Engineer: The target is a bacterial MaoC-like dehydratase: MSHCPAGPTSLTVGEIPVNRHFDPVTRHELALYCGASGDHNPIHVDIDFARAAGFPDVFAHGMFIMARLGVALNEVFPPSSVREFGVRFTAITQVGARITCQGRVTAIEIIDGEQRARLEMTARDQDGDIKFKGEAVVAFDPPGEQE

The starting minibinder is: RKSALQLVSDFVSPAQIRGLEVDVRINSKGTVIASYGDKSIELPARPVLRALRDPSGKEYPESPFVDPDDPRF

Modelled complex:
Amino acid sequence: MSHCPAGPTSLTVGEIPVNRHFDPVTRHELALYCGASGDHNPIHVDIDFARAAGFPDVFAHGMFIMARLGVALNEVFPPSSVREFGVRFTAITQVGARITCQGRVTAIEIIDGEQRARLEMTARDQDGDIKFKGEAVVAFDPPGEQE
Amino acid sequence: RKSALQLVSDFVSPAQIRGLEVDVRINSKGTVIASYGDKSIELPARPVLRALRDPSGKEYPESPFVDPDDPRF
């Protein structure tokens, strides 16, 4: 997406405005991310190193998957609307995993005169296994206004 | 030489290898805090968020955590 869409004008508790499916994680992506990010840990790109460390294959950088959660969030909520974003890395994401990112509205609050939604964020692989649990707080327009 | 993202990743990856849960949070004050157990690091958000817009062969939108044009960051 070449630019963020306008944010939602209304939200209700329980809805899931963030719901994005990603293509499988590839070794090529991890190699490019290694160079771009500066995270040169060989566990993510050197299969011989990963196997010597006791893993069946290289696995994704945690920050790579956090970036995907962020992409999923920003497809719905503009970057300038994000007030908080946090994740807990609960499991490694193996090469080949198909990650689905979801964000469910758990609360709508007015803080500092600003309407905000609290989202419960998850990233799950194709087997339903949670890899990341997270939270986001986003500002959004009151009903009847456009962004 | 270590960028802000490399510092966060050097903190996160070893914990992942050990099977520990790592918390990474970005707040409205423009900081990133990463922690596990009793260990933590705190870094300015802008350098970390710039790296999260990784050009790894795919187009990603602007940083999901901070508007790059926001003068606060």

Analyst: All the structures and changes in binding described here are computed, and none is confirmed by measurement.

Engineer: What does V48->A do in the first round?

Analyst: Binder V48, on strand 4, only grazes target M63. The variant is predicted to bind far better and becomes the reference. Alanine has no lasting contact, but the pose shifts: binder S9 reaches target M63, and binder S13 hydrogen-bonds to target D39, while binder I26 and L52 leave target M66 and M63. The smaller side chain may let the whole binder settle differently.

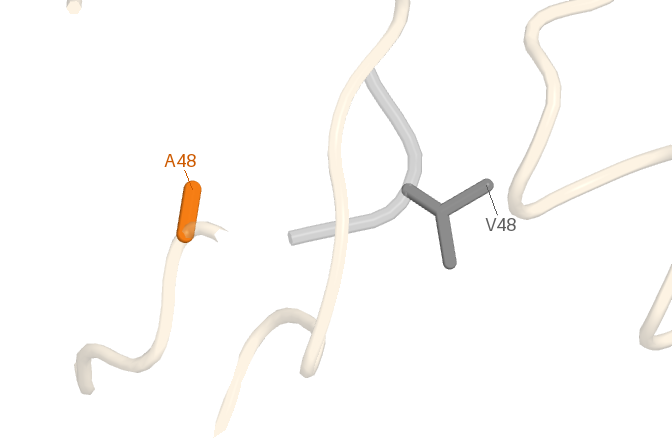
V48->A is shown with the old binder laid onto the new pose, old side chain gray and new orange; target residues, blue elsewhere, are too distant to draw. The close-ups each come from a single predicted structure, whose polar contacts are dashed; the discussion ignores those that don't recur across predictions.

Engineer: What about V22->P on strand 1?

Analyst: Binder V22 lies against target F89, and their backbones share a hydrogen bond. The swap is computed to be about neutral, so the reference stays. Proline keeps both interactions. It has no backbone NH, which suggests this position bonds through its carbonyl.

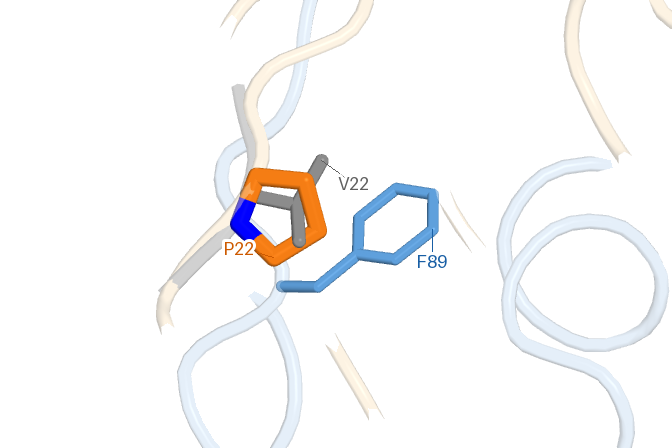
V22->P is shown beside target F89.

Engineer: How does S9->D + E21->M + R25->N fare?

Analyst: Binder S9, on helix 1, hydrogen-bonds to target D39 and touches M63. Binder E21, in a loop, meets target R88 and T90, and binder R25 covers target G86. The set is computed to be strongly unfavorable and is dropped. No reliable pose emerges. An aspartate facing target D39 could repel it, though the other swaps may contribute.

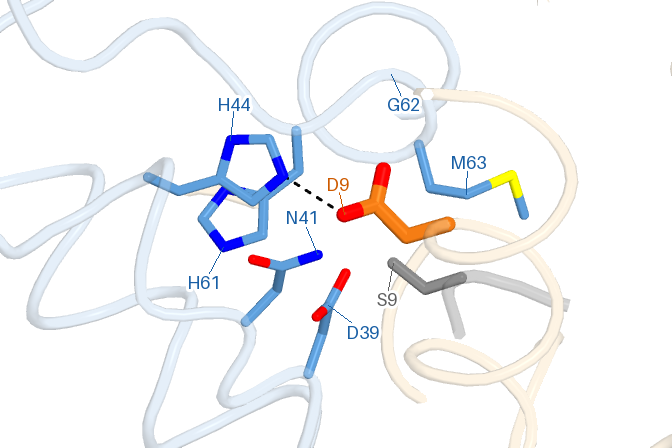
S9->D is shown among target D39, N41, H44 and M63.

Engineer: And V24->M + R25->Y + P47->V?

Analyst: Binder V24 nestles against target M66 and F89 and pairs with the backbone of V87. Binder R25 and P47 touch target G86 and V82, respectively. This variant is predicted to bind far worse. Its placement is too uncertain to read contacts from, but bulkier side chains on strand 1 might disturb the backbone pairing.

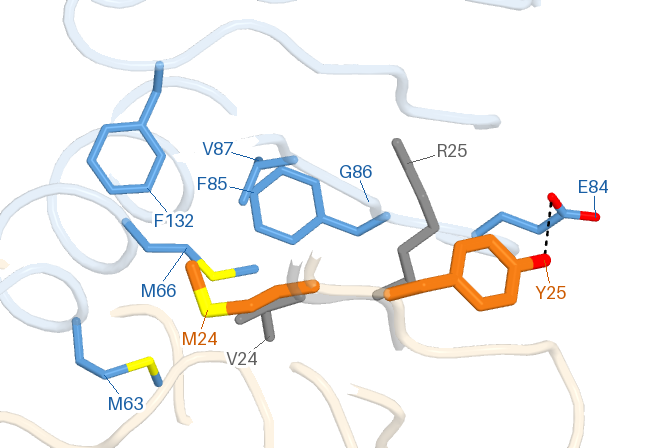
V24->M and R25->Y appear with target M66, F85, G86 and V87.

Engineer: What happens with I26->F + N27->E + L49->R?

Analyst: Binder I26 touches target F85 and pairs with its backbone, while binder N27 brushes target R83 and E84. Binder L49, on strand 4, rests on target G70 and N74. The calculation disfavors the combination. Phenylalanine keeps the pairing and adds target M66, glutamate has no stable partner, and arginine meets target P79 instead. Leaving the target helix around G70 may be the cost.

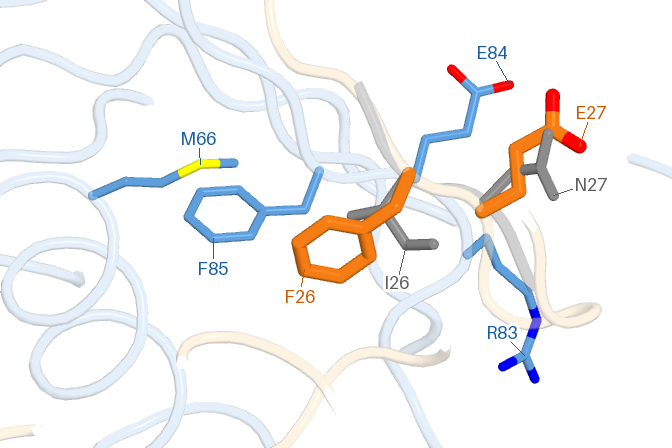
I26->F and N27->E appear with target M66, R83, E84 and F85.

Engineer: What about L5->Y + Q16->T + K58->F?

Analyst: Binder L5 sits against target S37 and M63. Binder Q16 touches target F59 and bonds to the backbone of G62, and binder K58 skims target E29. These swaps are expected to hurt badly. Tyrosine keeps leucine's partners and hydrogen-bonds to target Y33, but threonine hardly reaches the target and phenylalanine finds no hold. Binder V12 also leaves target F89, so helix 1 may sit less well.

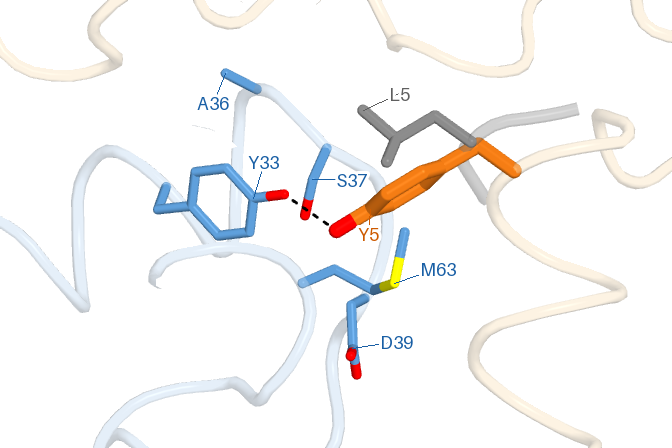
L5->Y is shown near target Y33, S37 and M63.

Engineer: How about D23->E + L49->V + E62->V?

Analyst: Binder D23 lightly touches target V87 and R88, binder L49 covers target G70 and N74, and binder E62, on strand 5, bonds through its backbone to target Y33. The set is computed to be favorable and becomes the reference. Binder V49 adds target V71, while binder V62 keeps the bond and leans on target Y33 and A36. Binder E23 meets target R88 but nears the like-charged E135. Added nonpolar contact plausibly explains the gain, though no swap is isolated.

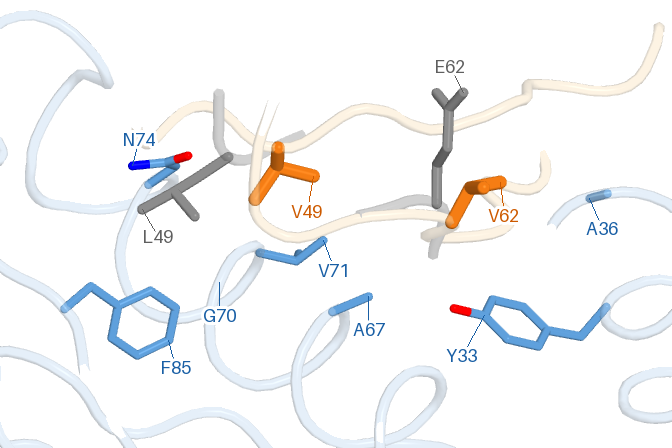
L49->V and E62->V appear with target Y33, A36, G70, V71 and N74.

Engineer: What comes of A48->Y + V49->F + V62->M?

Analyst: Binder A48 only skirts target N74 and P79, and the valines hold the contacts just described. The variant is predicted to bind worse. Tyrosine makes no lasting contact, phenylalanine trades target V71 for V82 and F85, and methionine retains only the backbone bond to target Y33. These helical surfaces may suit compact side chains better.

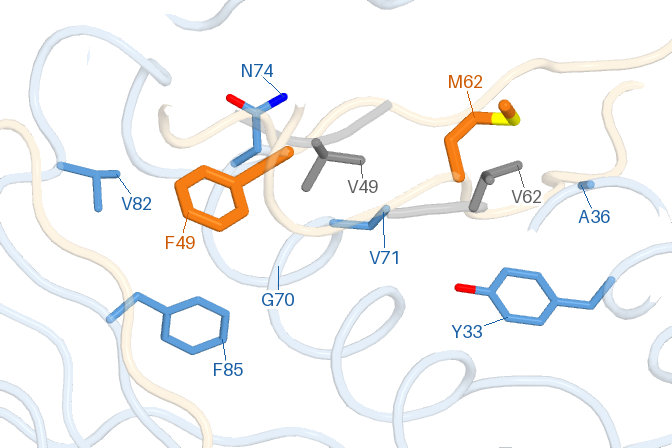
V49->F and V62->M appear with target Y33, A36, N74, V82 and F85.

Engineer: And P14->E + V49->T + P64->V?

Analyst: Binder P14, on helix 1, has no regular partner, and binder V49 touches target G70, V71 and N74. Binder P64, in a loop, lies on target M66, A67 and F85. The calculation favors this set, which becomes the reference. Threonine exchanges valine's packing for a hydrogen bond to target N74, binder V64 keeps target M66 and F85, and glutamate stays off the interface. A hydroxyl suits asparagine's amide, but the credit could lie with any of these swaps.

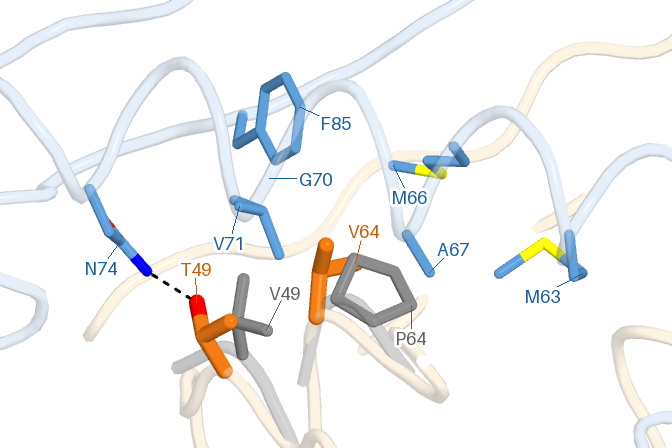
P64->V and V49->T appear with target M66, A67, N74 and F85.

Engineer: What does V62->N do alone?

Analyst: Binder V62 touches target A36 and bonds through its backbone to target Y33. The swap is expected to hurt greatly. Asparagine ends up against target G70, hydrogen-bonded to N74, and binder P61 loses target A67. The polar side chain seems to displace this stretch, and the new bond apparently cannot compensate.

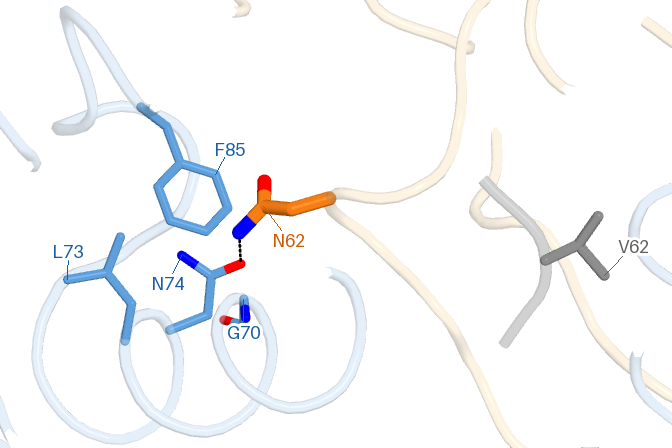
V62->N is shown near target G70 and N74, with the old binder laid onto the new pose.

Engineer: How does N27->Q + T49->Q + P61->E compare?

Analyst: Binder N27 grazes target R83 and E84, binder T49 bonds to target N74, and binder P61 fits against target A67, R68 and V71. The calculation strongly disfavors the set. All the new side chains make only glancing contact, and binder V62 loses target Y33 and A36. Losing the proline's packing and the threonine's bond together probably loosens this side of the interface.

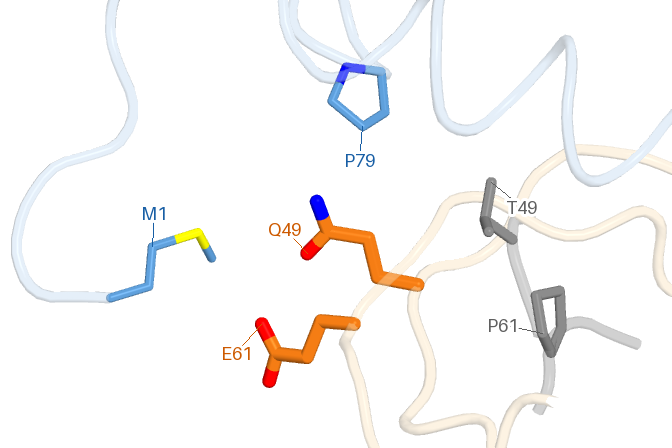
P61->E and T49->Q appear with target M1 and P79, with the old binder laid onto the new pose.

Engineer: And L5->S alone?

Analyst: Binder L5, on helix 1, contacts target S37 and M63. The serine variant is a much poorer predicted binder. Serine only brushes target S37, and farther away binder V62 loses its bond to target Y33. With just one swap in this round, the result suggests that leucine's nonpolar reach to target M63 helps anchor the helix.

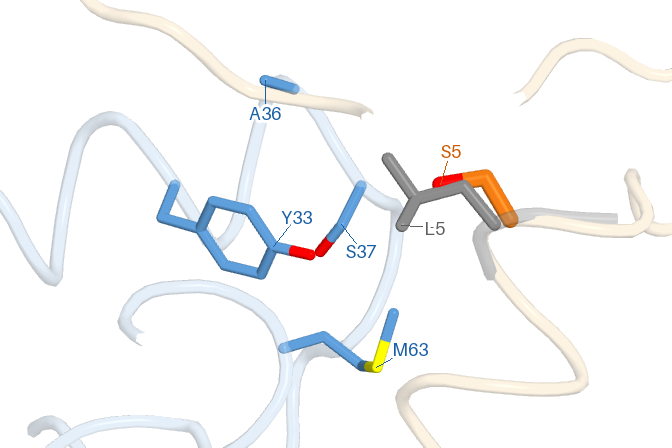
L5->S is shown near target Y33, A36, S37 and M63.

Engineer: What about E21->D + T49->I + Y60->H?

Analyst: Binder E21 forms a salt bridge with target R88 and touches T90. Binder T49 bonds to target N74, and binder Y60 rests on target L32. Predicted binding is about the same, so the reference stands. Aspartate and histidine preserve their predecessors' contacts, isoleucine lies against target G70 and N74, and binder K58 gains a salt bridge to target E29. Packing may be able to replace the hydrogen bond at binder position 49.

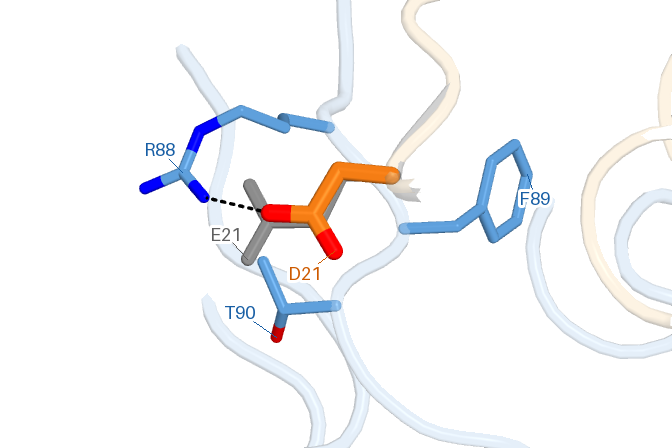
E21->D is shown with target R88, F89 and T90.

Engineer: How does S3->H + P61->Y + V62->M fare?

Analyst: Binder S3, in a loop, skims target S37. Binder P61 lies on target A67, R68 and V71, and binder V62 engages target Y33 and A36. The set is computed to be unfavorable. Histidine has no stable partner, tyrosine moves to target A36, and methionine keeps the backbone bond but meets target F64 instead. Giving up proline's fit on the target helix may contribute.

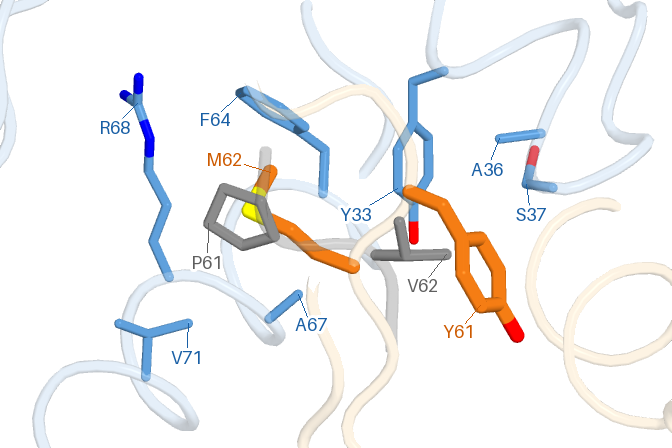
V62->M and P61->Y appear with target Y33, A36, F64, A67, R68 and V71.

Engineer: What happens with L5->R + I26->A + N27->D?

Analyst: Binder L5 covers target S37 and M63, binder I26 lies on and pairs with target F85, and binder N27 grazes target R83 and E84. The variant is predicted to bind far worse. Arginine trades leucine's packing for a bond to the backbone of target A36, alanine keeps only the pairing, and aspartate remains peripheral. Removing nonpolar contact from both helix and strand is a likely cause.

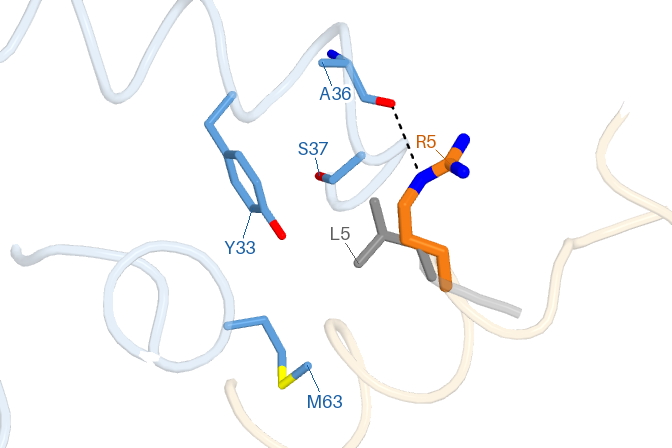
L5->R is shown near target Y33, A36, S37 and M63.

Engineer: And Q6->T + V8->F + S9->W, all on helix 1?

Analyst: Binder Q6 bonds to the backbone of target G38, binder V8 and S9 touch target M63, and that serine also bonds to target D39. The combination is strongly disfavored by the calculation. Threonine loses contact, phenylalanine stays on target M63, and tryptophan spreads over target S37, G38, D39 and M63, bonding to the S37 backbone instead. Binder L5 loses both its partners, so the large rings may crowd it out.

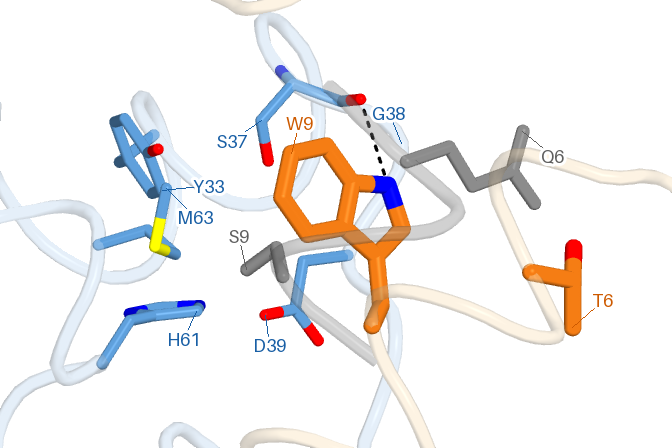
S9->W and Q6->T appear with target S37, G38, D39 and M63.

Engineer: What does V22->P do on the current reference?

Analyst: Binder V22 still rests on target F89 and pairs with its backbone. Predicted binding is again essentially unchanged, and valine stays. Proline retains both interactions, though binder V12 leaves target M63. Either small nonpolar residue seems to serve here.

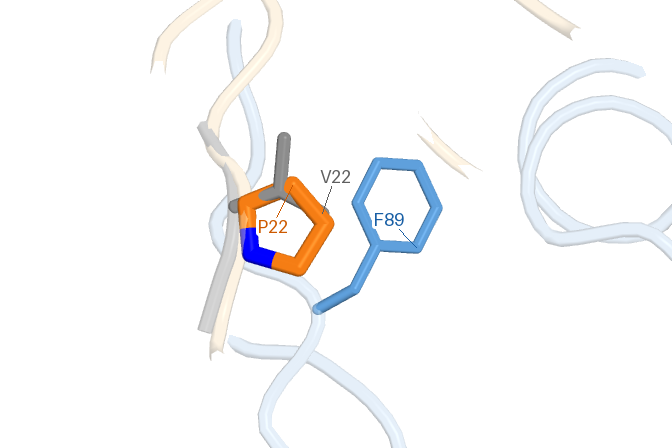
V22->P is shown next to target F89.

Engineer: Which design ranks highest overall?

Analyst: The reference from the ninth round, which is predicted to bind far better than the start. It carries P14->E + D23->E + V48->A + L49->T + E62->V + P64->V, and its sequence is: RKSALQLVSDFVSEAQIRGLEVEVRINSKGTVIASYGDKSIELPARPATRALRDPSGKEYPVSVFVDPDDPRF

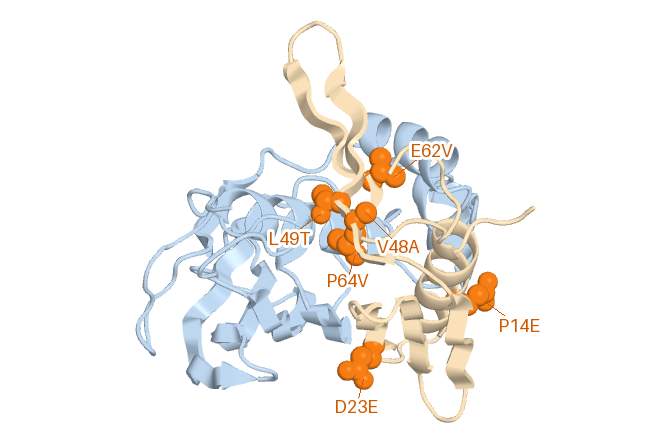
The whole final complex is shown with the target pale blue, the binder pale orange and the side chains that differ from the start as orange spheres.

Engineer: What does this target want from a binder?

Analyst: The predictions favor backbone pairing from binder positions 22, 24, 26 and 28 to target F89, V87, F85 and R83, with valine or proline at 22, modest nonpolar side chains at 24 and 26, and an acid at 21 facing target R88. On helix 1 they favor binder L5, V8 and V12 around target M63, and small hydroxyl side chains at 9 and 13 for target D39.

Elsewhere on the binder, they favor alanine at 48, the clearest single gain, and threonine or a similarly branched residue at 49 beside target N74. Compact nonpolar residues suit binder positions 61, 62 and 64, against the target's helices. The clearest things to avoid are serine at binder position 5 and asparagine at 62, each disfavored alone. An acid facing target D39 and large rings at binder positions 5, 8, 9, 49 or 61 also look risky, though that evidence comes only from combined swaps.